The target is the DUF306 domain-containing protein from Lawsonella.

Target sequence: MKRFPIRTLRAPLAGALALIASTALSTGIASACLPQPTPIIEGINWHYLSPDGGHLKLENGKVSGSDSCNLVFGNYTITRSPAGNVLTFGPIATTSRYCSQGQATQQAFTALFSRPNGYKVVTLPGGEQHLSLYLAGTKGVLSTNTMVFSNRNTHPEKH

Starting minibinder sequence: MAEDLRIVFPDYAPGVDLDAVARRARRIIRRERLEPGAVFVFDFEQDGKTYNATVRIKPDDISIAIAKIDN

All structures here are computed rather than measured, so every effect on binding is a prediction.

## Variant 1: R56Q

R56, in the binder's second strand, lies against target L49 and hydrogen-bonds to its backbone. When R56Q is examined for predicted binding, the result is parity with the starting design, which is kept. The binder shifts, and Q56 only grazes target L49 and H155. The lost hydrogen bond appears to be dispensable.

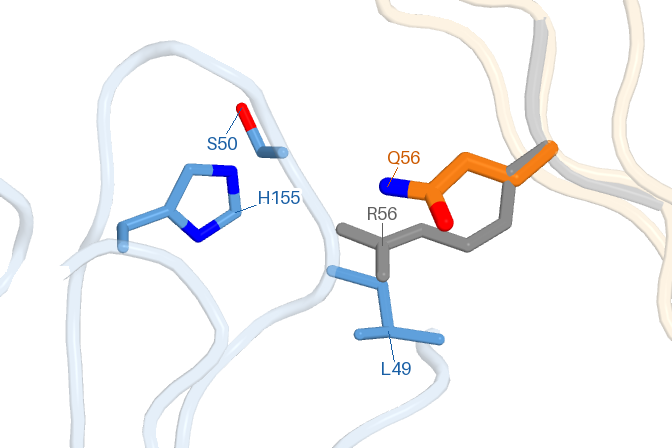
R56Q near target L49, S50 and H155, with the old side chain in gray, the new one in orange and target residues in blue. Dashes in these pictures mark polar contacts in a single prediction; the discussion ignores those that don't recur across predictions.

## Variant 2: N52K

N52, also in the binder's second strand, rests on target V122. With N52K applied, predicted binding is greatly reduced, and the binder can no longer be placed reliably. No contacts can be read, but one possibility is that a positive charge is unwelcome near target K120.

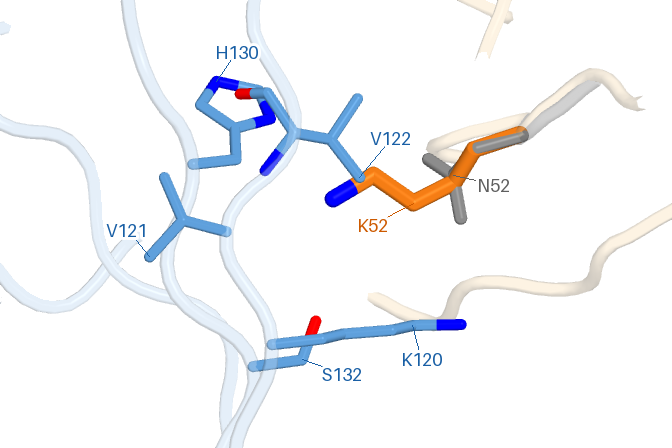
N52K laid onto the earlier pose, near target K120, V122, H130 and S132.

## Variant 3: E45I

E45, in the binder's first strand, has no lasting contact with the target. After E45I, the computed affinity is about the same, and the starting design stays. Although the pose moves, isoleucine finds no partner either, which may explain why removing the charge matters little.

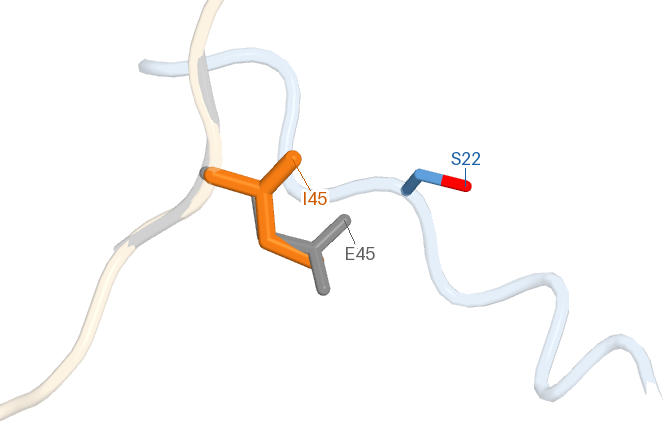
E45I with target S22, the old binder overlaid on the new pose.

## Variant 4: I69E

I69, in the loop after the binder's third strand, touches target V122. Modelling places I69E above the starting design, and it becomes the best design so far. In an adjusted pose, E69 still meets target V122 and adds a salt bridge to target K120. Glutamate probably suits this spot because its methylene groups can lie against the valine while its carboxylate pairs with the lysine.

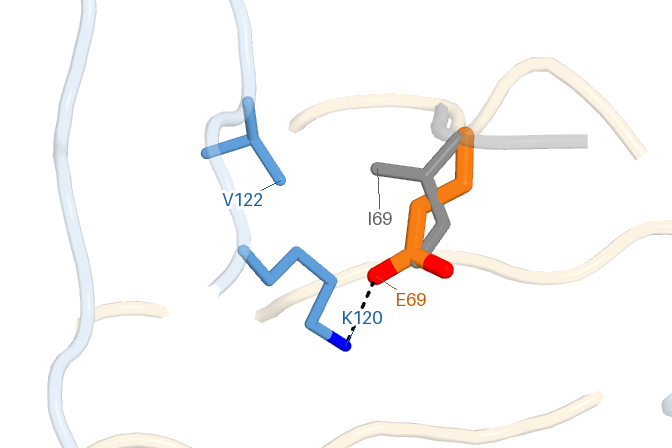
I69E beside target K120 and V122, the old binder overlaid on the new pose.

## Variant 5: V39I

V39, in the binder's first strand, sits against target L49 and V148. In silico, V39I should lower affinity, so valine stays. Isoleucine touches the same residues, but the pose shifts and binder T54 loses its hydrogen bond to target H130. The extra carbon may disturb a close fit, showing how a conservative mutation can cost a contact elsewhere.

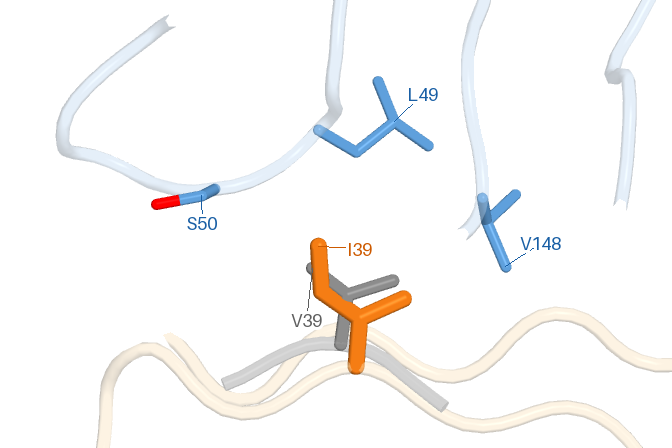
V39I with target L49, S50 and V148.

## Variant 6: R6D, A65V and E69R

Binder R6 is a loop residue with no steady target contact, A65 in the third strand meets target L124, and E69 engages target K120 and V122. Examining R6D, A65V and E69R together gives a large predicted loss against the best design so far. No dependable pose emerges. Replacing the salt bridge with like charges is a plausible cause, but the effects of the three mutations cannot be separated.

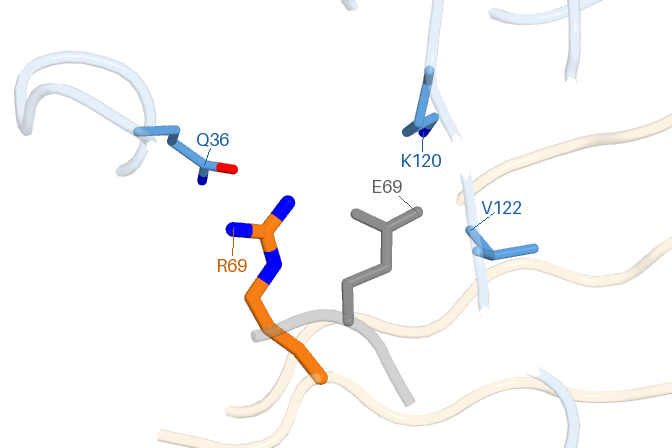
E69R laid onto the earlier pose, near target Q36, K120 and V122.

## Variant 7: R56Q with E69 in place

In the design carrying I69E, binder R56 touches target L49 without the original hydrogen bond. With R56Q applied here, binding is predicted to be roughly maintained, and the best design so far is unchanged. The pose adjusts and glutamine also rests on target L49, suggesting that this contact needs no positive charge.

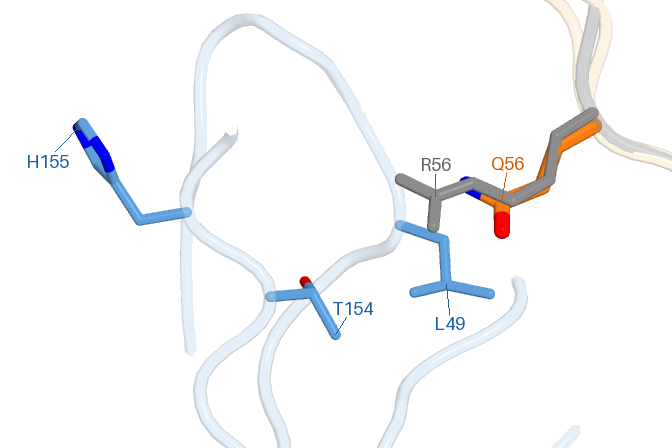
R56Q with target L49, T154 and H155.

## Variant 8: E69W

Binder E69 pairs with target K120 and leans on target V122. After E69W, the predicted affinity is much lower. The binder moves, and tryptophan lies against target K120 with neither the salt bridge nor the valine contact. A large aromatic surface is apparently a poor substitute for a complementary charge here.

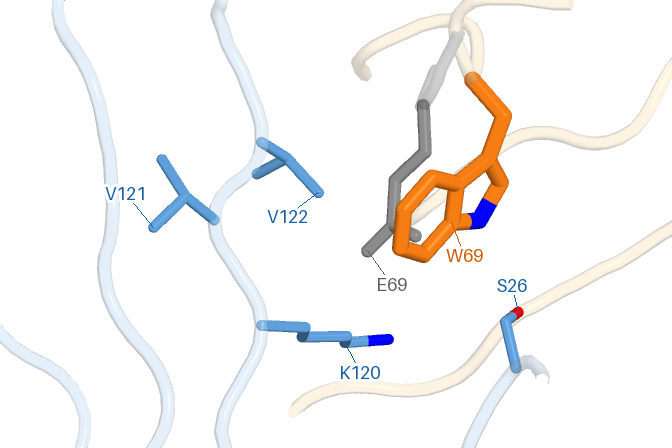
E69W with target S26, K120, V121 and V122.

## Variant 9: R56K

Binder R56 rests against target L49. Modelling places R56K below the best design so far. In the shifted pose, lysine holds no steady contact with the target. Since neutral glutamine preserves both the contact and predicted binding on this background, fit seems to matter more than keeping the charge.

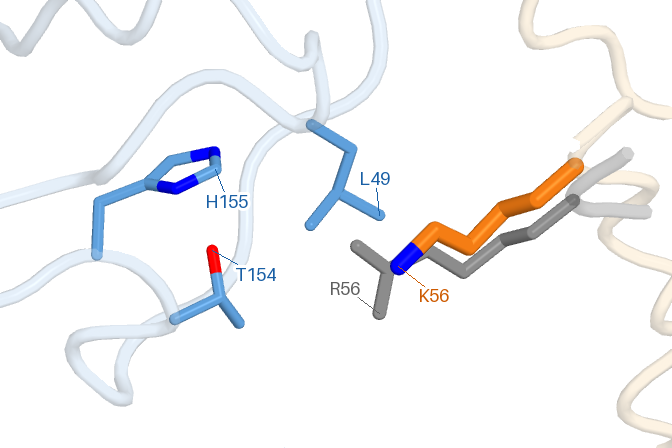
R56K near target L49, T154 and H155.

## Variant 10: E32D

E32, in the binder's helix, touches target T144. In silico, E32D should leave affinity about the same, and it is not carried forward. The pose shifts and the shorter aspartate loses the contact, which therefore probably contributes little.

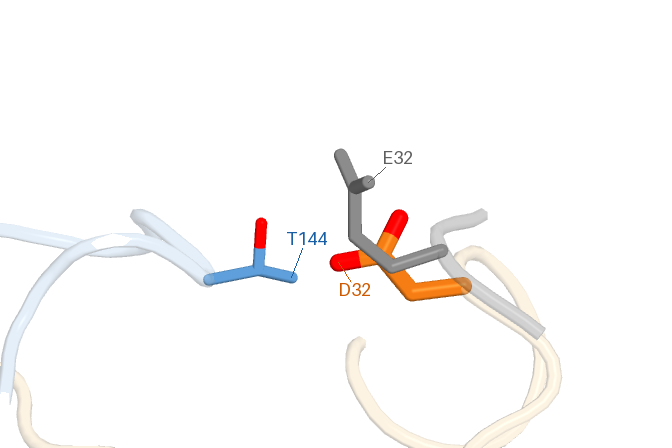
E32D near target T144.

## Variant 11: I7N, R23K and E32V

Binder I7, in a loop, and R23, in the helix, have no regular target partners, while E32 meets target T144. When I7N, R23K and E32V are examined together, the result is a large loss in predicted binding. The binder's placement becomes uncertain, so contacts cannot explain the loss. The mutations might disturb the binder's own fold, but none can be blamed individually.

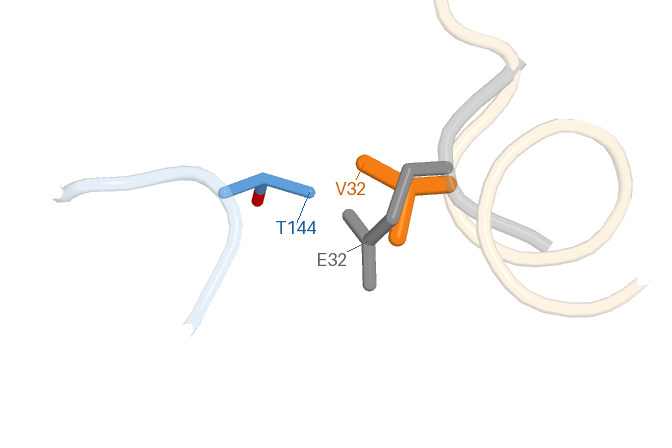
E32V laid onto the earlier pose, near target T144.

## Variant 12: N52H, R56Q and D61G

Binder N52 touches target V122, R56 touches target L49, and D61, in the third strand, has no steady partner. With N52H, R56Q and D61G applied, predicted binding is greatly enhanced. All three join I69E in the best design so far.

The pose changes, yet H52 and Q56 keep the same partners and G61 gains none, so the contacts do not explain the gain. R56Q alone is about neutral on this background, which points to N52H, D61G or an effect of the combination.

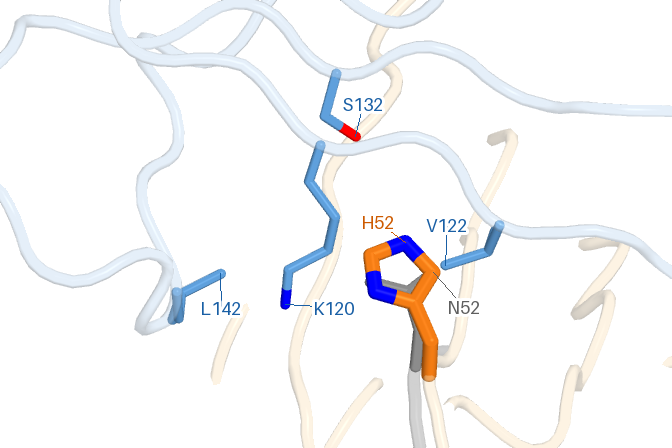
N52H with target K120, V122, S132 and L142.

## Variant 13: Y12M

Y12, in a binder loop, only brushes target P125. After Y12M, the expected affinity is about the same, and tyrosine is retained. Methionine makes the same glancing contact, suggesting that the aromatic ring adds little at the interface.

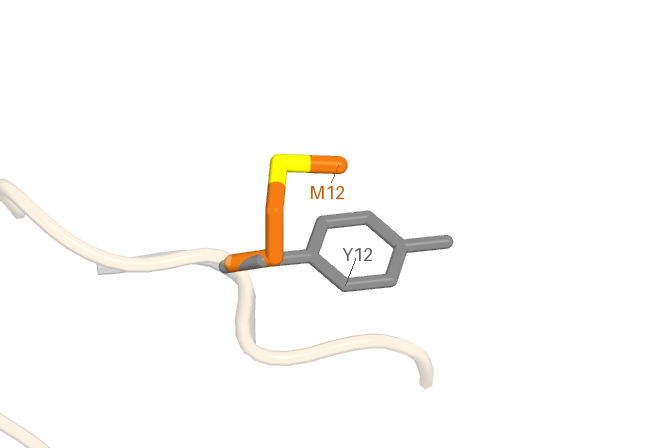
Y12M, with no target residue close enough to be drawn.

## Variant 14: L34N, F40L and N71Q

Binder L34, in a loop, rests on target T144; F40, in the first strand, grazes target S143; and the terminal N71 has no steady contact. Modelling places the combination of L34N, F40L and N71Q below the best design so far. N34 loses its contact, L40 sits more fully against target S143, and Q71 remains free. Losing the nonpolar leucine at position 34 may outweigh the closer contact at 40, although no variant isolates either change.

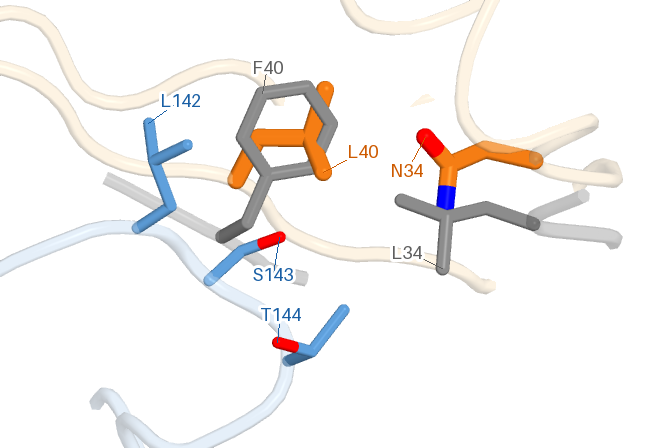
F40L and L34N with target L142, S143 and T144.

## Variant 15: I28V, F42V and Q56D

Binder I28, in the helix, meets target L142; F42, in the first strand, has no lasting target contact; and Q56 meets target L49. In silico, I28V, F42V and Q56D together should sharply lower affinity. The model gives no trustworthy pose. Shrinking two hydrophobic side chains could loosen the interface or the binder's core, and aspartate is a poor partner for leucine, but the cause remains unresolved.

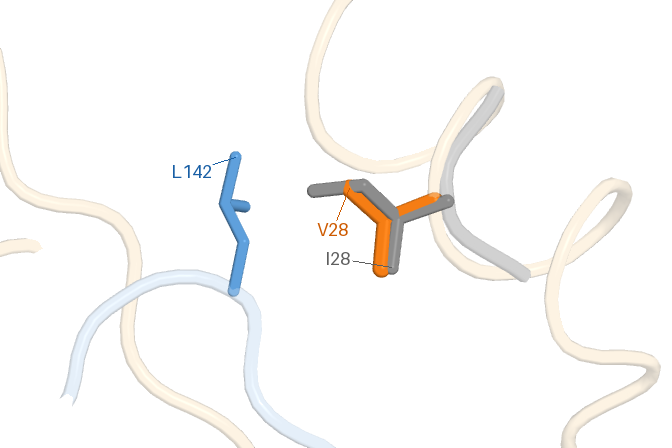
I28V beside target L142.

## Variant 16: N71F

N71, the binder's last residue, does not steadily engage the target. Examining N71F for predicted binding gives parity with the best design so far, which is kept. Phenylalanine does reach target Q36, but a contact made by a potentially mobile chain end may be worth little.

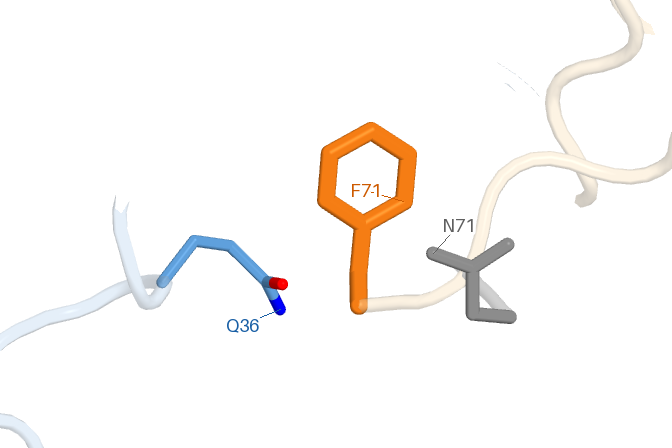
N71F beside target Q36, the old binder overlaid on the new pose.

## Variant 17: Q56F

Binder Q56 lies against target L49. With Q56F applied, binding is expected to be greatly reduced.

Phenylalanine keeps that contact and adds one with target H159. Binder S63 also touches H159, binder K58 hydrogen-bonds to its backbone, and binder T54 meets target V148. However, T54 loses both its packing and its hydrogen bond with target H130, and binder V39 leaves target L49. The bulky ring seems to trade valuable central contacts for less useful ones, mostly at the end of the target chain.

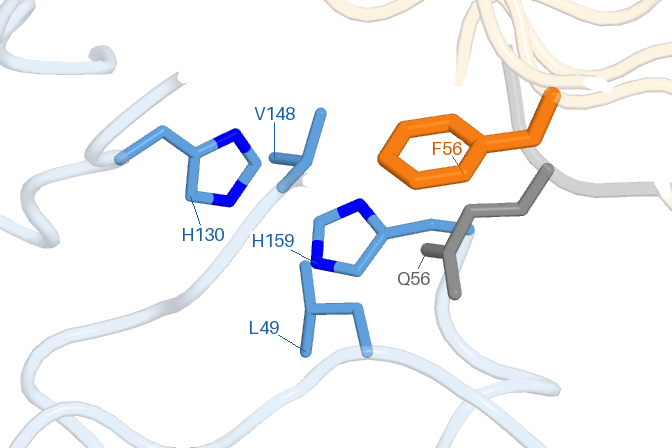
Q56F with target L49, H130, V148 and H159.

## Variant 18: I66V

I66, in the binder's third strand, lightly touches target L124 and P125. After I66V, the predicted affinity is much higher, and the mutation is kept. Valine touches the same residues just as lightly, but the binder repositions: its D11 gains a hydrogen bond to the backbone of target G126, and its V41 regains a contact with target V148 seen in the starting design. The benefit is probably indirect, with the smaller side chain letting other residues settle into place.

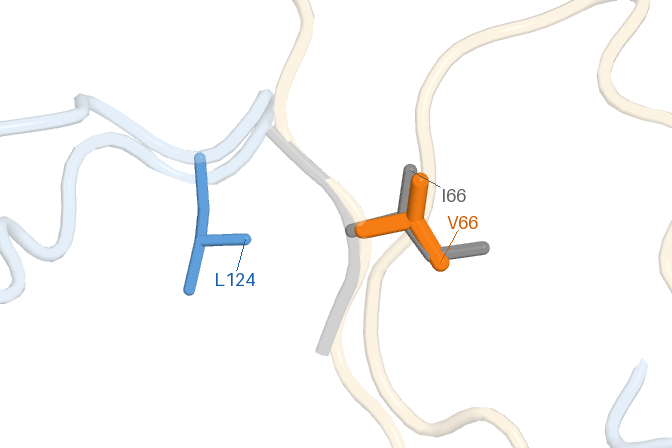
I66V near target L124, the old binder overlaid on the new pose.

## What the target wants from a binder

The best design overall carries N52H, R56Q, D61G, I66V and I69E. It is predicted to bind far better than the starting design, and its interface is modelled with confidence.

Final sequence: MAEDLRIVFPDYAPGVDLDAVARRARRIIRRERLEPGAVFVFDFEQDGKTYHATVQIKPDGISIAVAKEDN

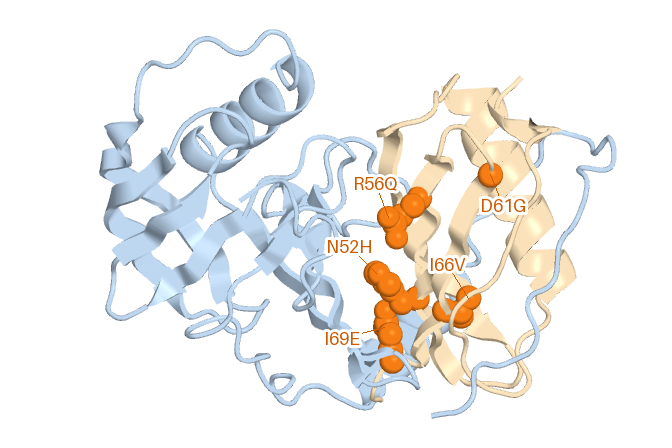
The final complex, with the target in pale blue, the binder in pale orange and the side chains that differ from the start as orange spheres.

The predictions favor compact nonpolar side chains against the target's leucines and valines. Binder V39 and V41 cover target V148, with V39 also reaching target L49. Binder A65 and A67 meet target L124, with A67 also reaching target V122, and binder I28 rests on target L142.

Polar partners complete the favored interface. Acidic binder residues D43 and E69 form salt bridges with target K120, binder T54 hydrogen-bonds to target H130, and binder D11 bonds to the backbone of target G126 while lying against target L124 and P125. Glutamine or arginine serves at binder position 56, beside target L49, and valine is preferred to isoleucine at 66. Binder H52, on target V122, and G61 are supported only as part of a combination.

The predictions disfavor lysine at binder position 52 or 56, phenylalanine at 56, tryptophan at 69 and even the small enlargement to isoleucine at 39. Overall, they favor preserving the close fit of the strands and the pairings with target K120 and H130 over adding contacts at the chain ends.